# Edits to a minibinder against an apricot protein

The target was the reverse transcriptase zinc-binding domain-containing protein of Prunus armeniaca.

Target sequence: MVSAMSLLWFNQNIPRMSFIMWMAIKGKLPTLERIAAYRPLVVTSCPLCHGPPESIDHLFFKCSYSEAIWRQIIRKCRVVGIPHSWHLLIPWASSSWNGKSARSVVKRLCLAASVYFIWKDRNCRIFRNSFCPLL

Starting binder sequence: SFEYVYEYFEDAYEFLKERVKDNPELRRKLREFKRKIEELKEILDSDPDEVKKKIRKIIKILKEILKRVLGDDEFVEWLMKQFEIIIQ

None of these binders was made or assayed; all structures and binding outcomes are predictions.

## Tyr8 to His

Modelling placed Tyr8 to His far below the running best, then the starting design. In binder helix 1, Tyr8 had rested against target Met23, Lys28 and Arg34, hydrogen bonding to Arg34 and the Lys28 backbone. The mutant could not be placed reliably, but the shorter histidine probably could not reach the same partners.

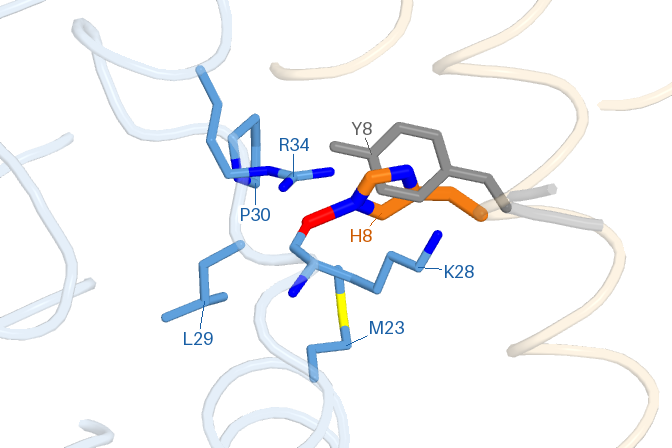
Tyr8 to His, with the old side chain gray, the new one orange, and target residues including Met23, Lys28 and Arg34 blue. In every panel, a dashed line is a polar contact in that particular model; only those that persist from model to model count as bonds in the text.

## Leu70 to Gln

With Leu70 to Gln, the binder was predicted to bind more loosely. Leu70, in helix 3, had only grazed target Pro15. The mutant's binding position was uncertain, and so light a contact did not explain the loss.

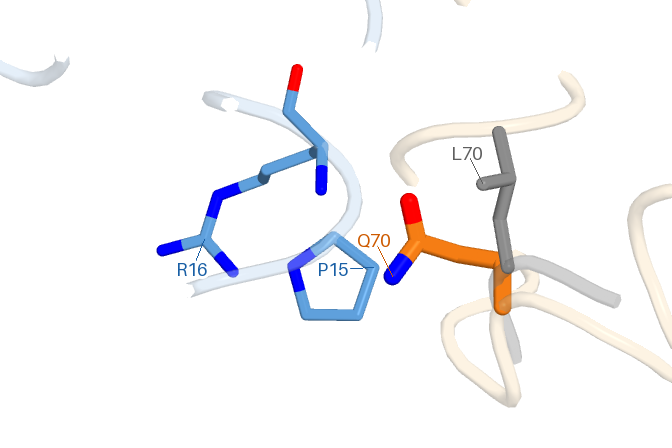
Leu70 to Gln beside target Pro15 and Arg16.

## Gln82 to His

The predicted consequence of Gln82 to His was weakened binding. Gln82, in helix 4, had hydrogen bonded to target Asn123. No dependable complex emerged, though a rigid ring may have been a poor substitute for the flexible amide side chain.

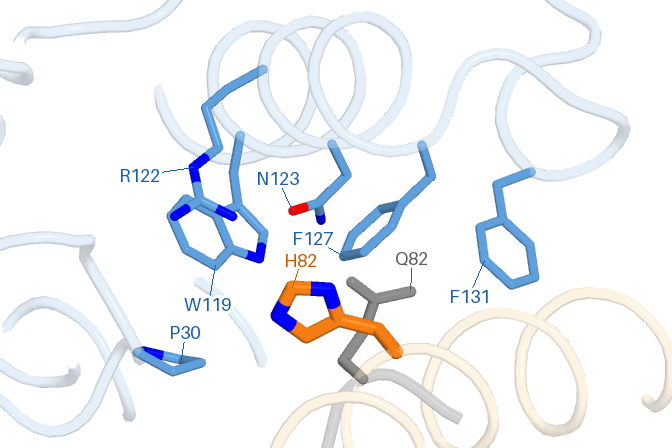
Gln82 to His among target Trp119, Arg122, Asn123 and Phe127.

## Phe15 to Arg, Leu79 to Arg and Phe83 to Trp

Were Phe15 to Arg, Leu79 to Arg and Phe83 to Trp adopted, the target was expected to be held far more weakly. Binder Phe15 had nestled against target Trp9, Phe19 and Trp22, and binder Leu79 against the same Phe19; binder Phe83 had no lasting contact. The new contacts were unresolved. Arginines may have suited this aromatic surface poorly, but no single edit could be blamed.

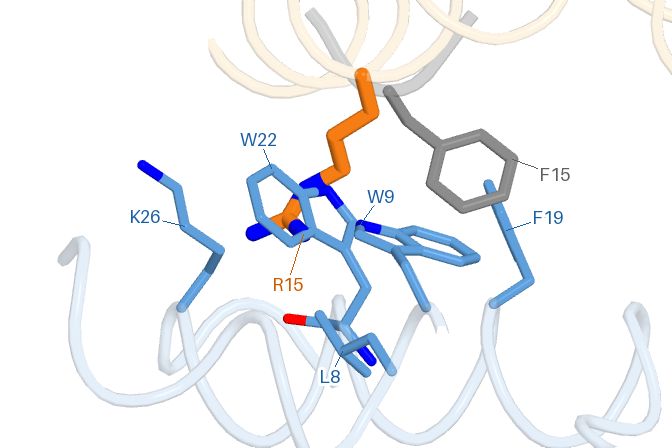
Phe15 to Arg, overlaid on the earlier design's pose, near target Trp9, Phe19 and Trp22.

## Ile86 to Asp

Prediction put Ile86 to Asp about level with the running best. Nonpolar contact with target Pro30 and Ile35 gave way to a salt bridge with target Arg39. The binder shifted, its Glu7 pairing with target Arg34 while its Tyr8 lost its hydrogen bonds and met target Phe19. Gains and losses apparently cancelled, and the edit was not kept.

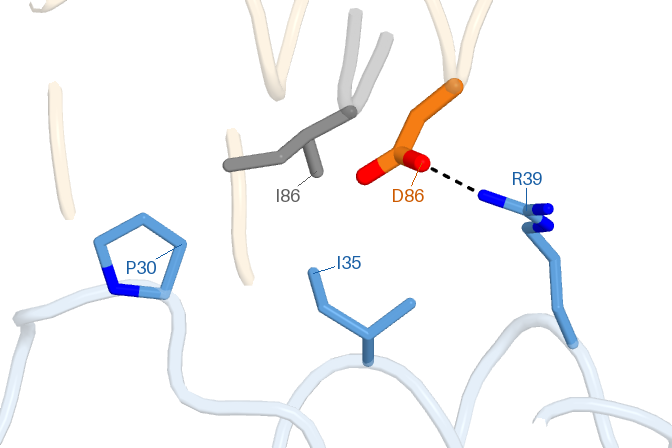
Ile86 to Asp with target Pro30, Ile35 and Arg39.

## Ile85 to Asp

With Ile85 to Asp, modelled binding was looser. Binder Ile85 had leaned on target Phe127 while its backbone hydrogen bonded to target Arg39. The mutant's placement was unreliable, but a carboxylate would likely have been a poorer partner for that aromatic ring.

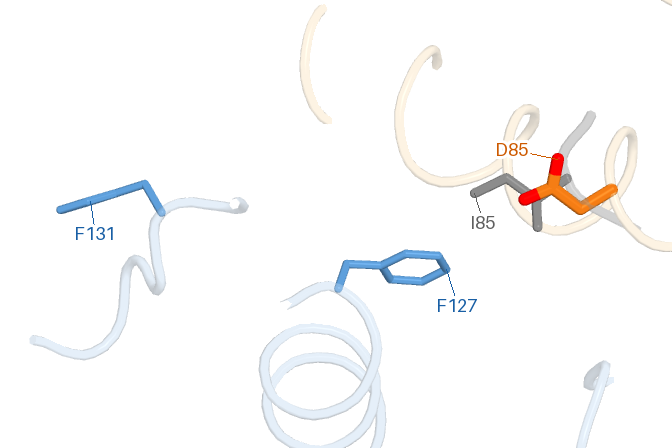
Ile85 to Asp near target Phe127 and Phe131.

## Tyr4 to Trp, Phe15 to Ile and Gln82 to Met

The computed consequence of Tyr4 to Trp, Phe15 to Ile and Gln82 to Met was weakened binding. The original residues had engaged, respectively, target Tyr38, the aromatic patch around target Phe19, and target Asn123. Without a trustworthy complex or separate mutants, the loss could not be apportioned.

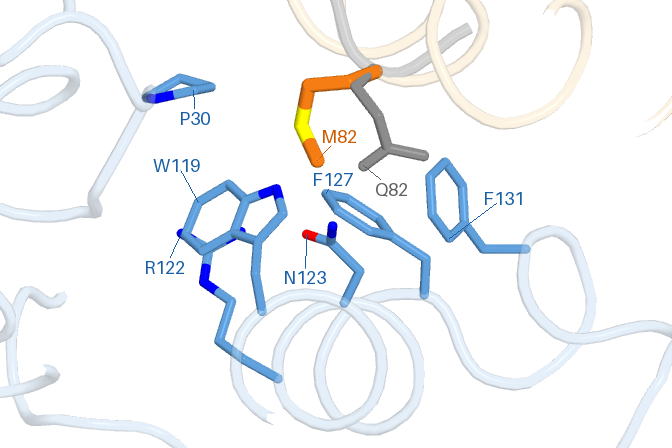
Gln82 to Met among target Trp119, Asn123 and Phe127.

## Phe75 to Trp

Were Phe75 to Trp adopted, a weaker hold on the target was predicted. Phe75, in binder helix 4, had fitted against target Arg16, Ile20 and Tyr116. The larger indole may have crowded this site, although its position could not be established.

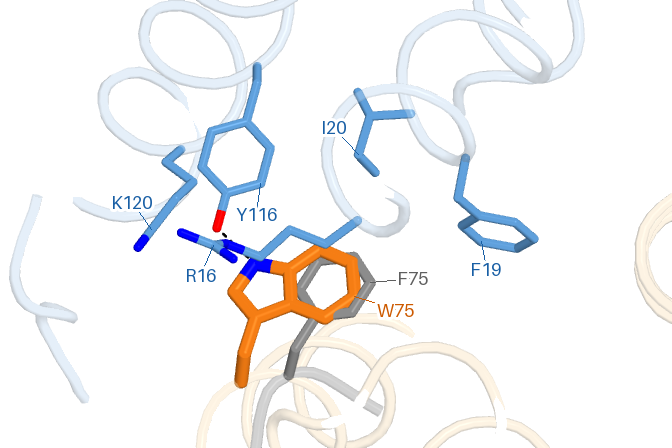
Phe75 to Trp beside target Arg16, Ile20 and Tyr116.

## Lys81 to Ala

Modelling placed Lys81 to Ala roughly level with the running best. Shortening this helix 4 side chain removed its contact with target Phe131, suggesting that the contact contributed little. The starting design remained the running best.

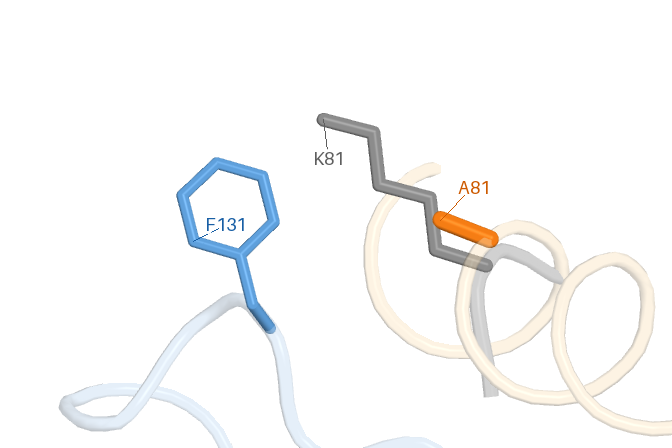
Lys81 to Ala next to target Phe131.

## Phe2 to Tyr

With Phe2 to Tyr, the binder was predicted to bind more tightly. The edit added a hydroxyl in the N-terminal loop, but neither residue touched the target consistently, so the contacts did not explain the gain. This mutant became the running best.

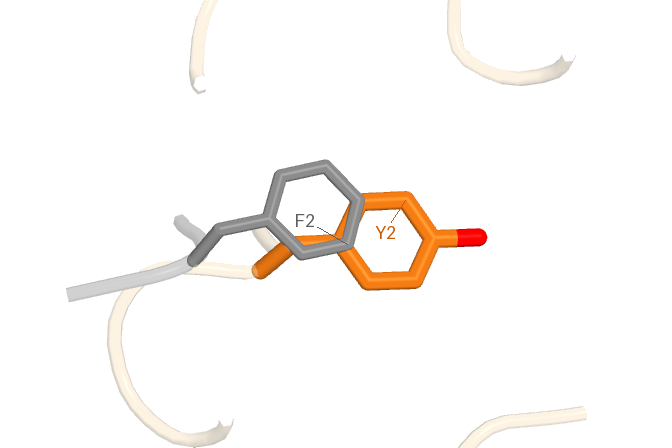
Phe2 to Tyr, with no target residue near enough to draw.

## Gln82 to Asn

The predicted consequence of Gln82 to Asn was greatly weakened binding. In the running best, binder Gln82 lay against target Asn123 and Phe131. The mutant gave no credible complex, but asparagine carries the same amide on a shorter chain, suggesting that reach mattered.

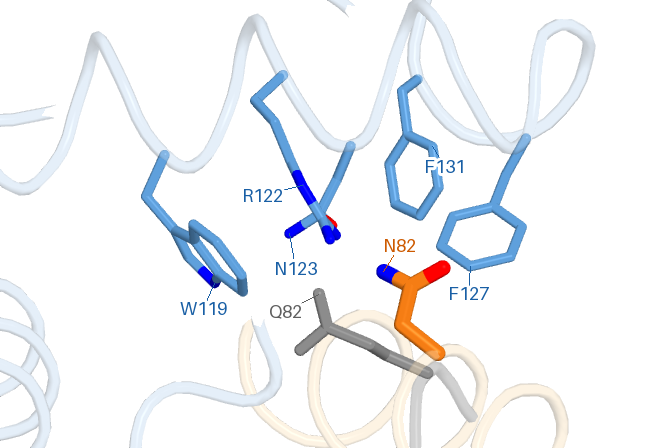
Gln82 to Asn with target Asn123, Phe127 and Phe131.

## Tyr4 to Asp

Were Tyr4 to Asp adopted, the target was expected to be held far more weakly. Tyr4, early in binder helix 1, had lain against target Tyr38. The new arrangement was uncertain; in this sequence, the aromatic contact was presumably lost without compensation.

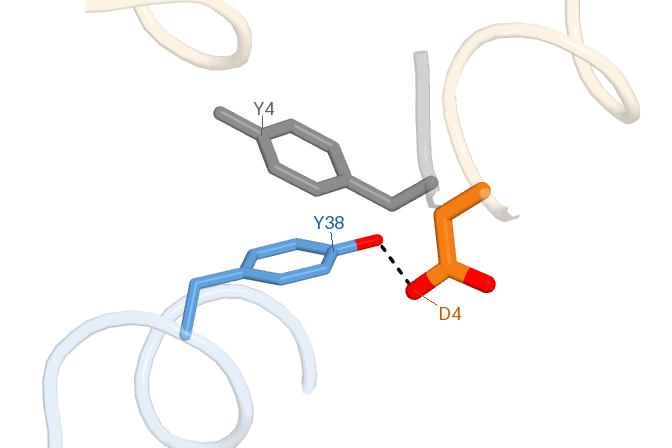
Tyr4 to Asp beside target Tyr38.

## Phe15 to Lys

Prediction put Phe15 to Lys far below the running best. The phenyl ring had sat among target Trp9, Phe19 and Trp22. Lysine could not be positioned with confidence, and its flexible, charged chain probably could not replace that flat, nonpolar surface.

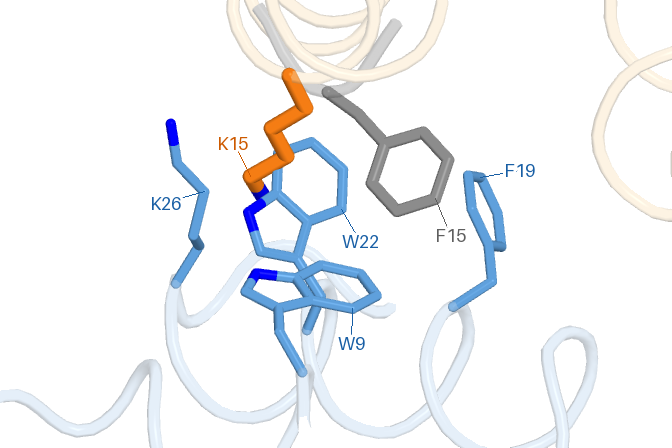
Phe15 to Lys, overlaid on the earlier design's pose, with target Trp9, Phe19 and Trp22.

## Tyr4 to Asp, Asp72 to Ser and Trp78 to Met

With Tyr4 to Asp, Asp72 to Ser and Trp78 to Met, predicted binding was far tighter. Binder position 4 traded contact with target Tyr38 for a salt bridge to target Arg34. Loop position 72 gave up its salt bridge to target Arg16 and now only brushed it. In helix 4, Trp78 had covered target Lys120, Asn123 and Phe131, whereas Met78 met target Asn123, Cys124 and Arg128.

The binder shifted, bringing its Ser1 and Tyr2 onto target Tyr38, while its Tyr8 lost the hydrogen bond to target Arg34. Because Asp4 alone had been strongly unfavorable, its effect evidently depended on the accompanying edits, perhaps through this shift. All three were carried forward.

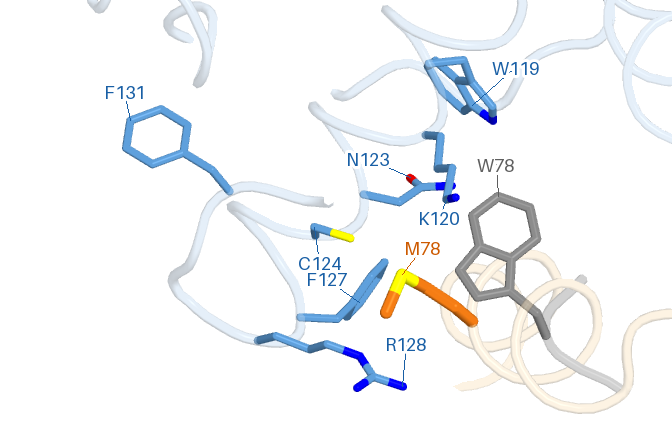
Trp78 to Met among target Lys120, Asn123, Cys124, Arg128 and Phe131.

## Phe15 to His

The computed consequence of Phe15 to His was much weaker binding. Histidine kept the phenylalanine's contacts with target Ser18, Phe19 and Trp22 and added Trp9, and binder Glu18 and Arg19 gained contacts nearby. However, binder Ser1 and Tyr2 lost target Tyr38, and binder Asp4 lost its salt bridge. Those losses and the more polar ring may have outweighed the gains.

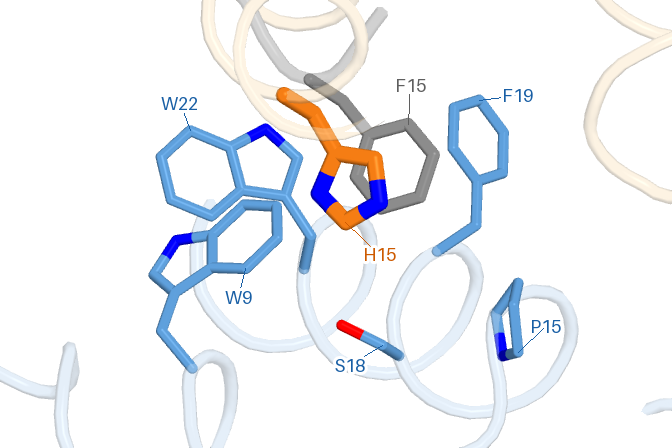
Phe15 to His with target Trp9, Ser18, Phe19 and Trp22.

## Gln82 to Arg

Were Gln82 to Arg adopted, a far weaker hold was predicted. Binder Gln82 was by now surrounded by target Pro30, Ile35, Trp119 and Phe127, and hydrogen bonded to target Arg122. No reliable structure resulted, but arginine plausibly brought excess bulk and repelled Arg122.

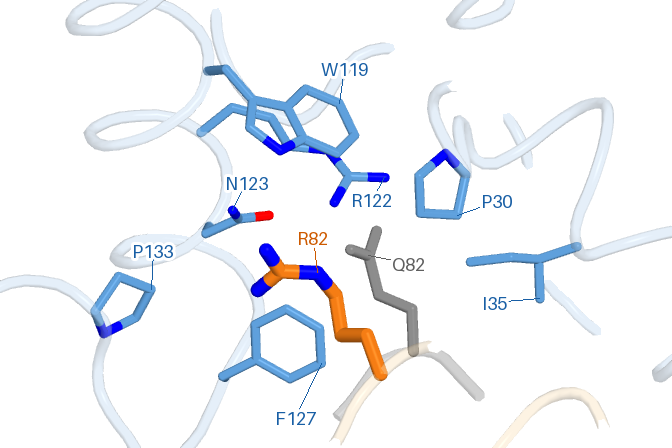
Gln82 to Arg among target Pro30, Trp119, Arg122 and Phe127.

## Phe15 to Leu

Modelling placed Phe15 to Leu far below the running best. Whether leucine retained the contacts with target Ser18, Phe19 and Trp22 was unclear. Taken with the histidine mutant, the result suggested that this site favored a side chain both aromatic and nonpolar.

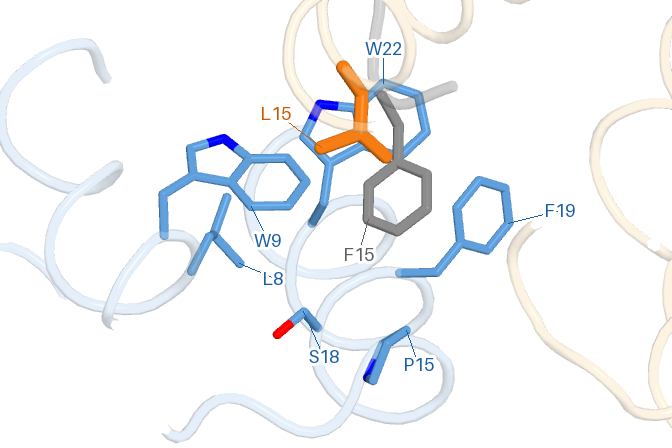
Phe15 to Leu near target Ser18, Phe19 and Trp22.

## Leu79 to Glu

With Leu79 to Glu, the binder was predicted to bind more tightly. Leucine had touched target Phe19 from helix 4; glutamate instead lay against target Trp119 and hydrogen bonded to it and to target Asn123. Their indole and amide NH groups probably satisfied the carboxylate well enough to repay the lost nonpolar contact. Elsewhere, binder Asp11 settled against target Lys28, and binder Ala12 lost target Phe19. The edit was kept.

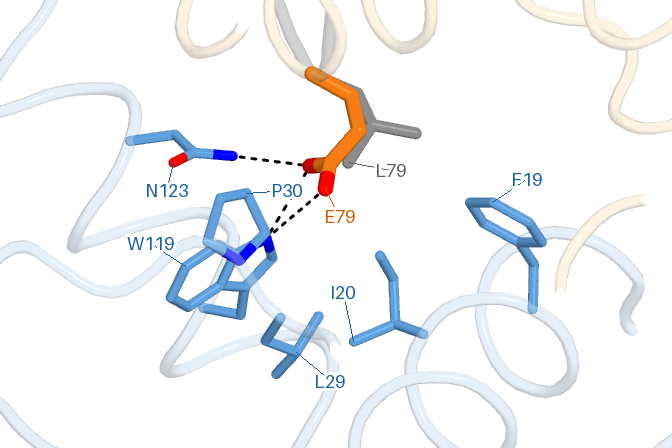
Leu79 to Glu with target Phe19, Trp119 and Asn123.

## Tyr2 to Trp

The predicted consequence of Tyr2 to Trp was essentially preserved binding. Either ring rested on target Tyr38, and binder Glu7 gained a salt bridge with target Lys28. The larger ring seemed to add little, and the edit was not kept.

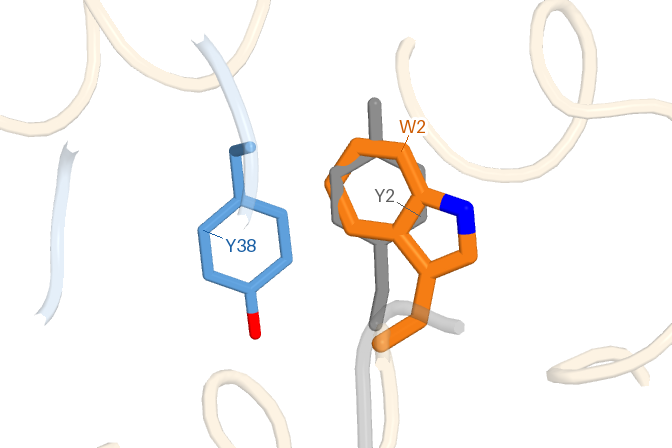
Tyr2 to Trp beside target Tyr38.

## The combined edits

The overall best design carried Phe2 to Tyr, Tyr4 to Asp, Asp72 to Ser, Trp78 to Met and Leu79 to Glu. It was predicted to bind far better than the start, with a confidently modelled interface.

Final sequence: SYEDVYEYFEDAYEFLKERVKDNPELRRKLREFKRKIEELKEILDSDPDEVKKKIRKIIKILKEILKRVLGSDEFVEMEMKQFEIIIQ

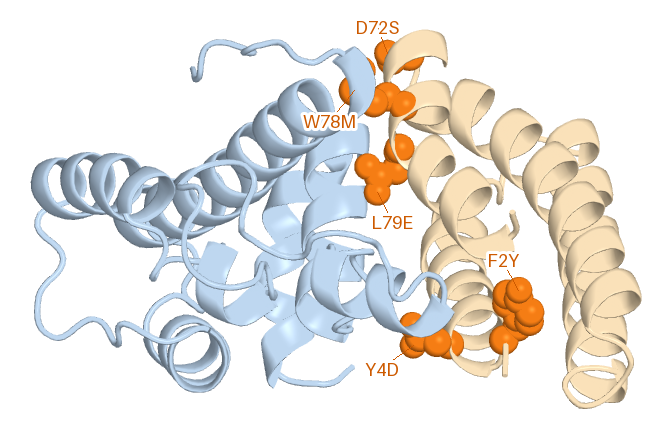
The final complex, with the target pale blue, the binder pale orange and side chains that differ from the start as orange spheres.

In binder helix 1, the predictions favored phenylalanine at 15 against target Phe19 and Trp22, and tyrosine at 8 against target Met23 and Lys28. Tyrosine or tryptophan at loop position 2 covered target Tyr38. Aspartate at 4, paired with target Arg34, was favored only alongside binder Ser72 and Met78.

In helix 4, they favored phenylalanine at 75 against target Ile20 and Tyr116, glutamate at 79 to accept hydrogen bonds from target Trp119 and Asn123, glutamine at 82 to reach target Arg122 and Asn123, and nonpolar isoleucine at 85 against target Phe127. In helix 3, leucine was preferred at 70, where it finally lay against target Pro15, Arg16 and Phe19. Binder positions 81 and 86 tolerated alanine and aspartate, respectively, in the starting design.

The predictions disfavored lysine, histidine or leucine at binder position 15, histidine at 8, glutamine at 70, a larger ring at 75, a shorter, cyclic or positively charged side chain at 82, and aspartate at 85.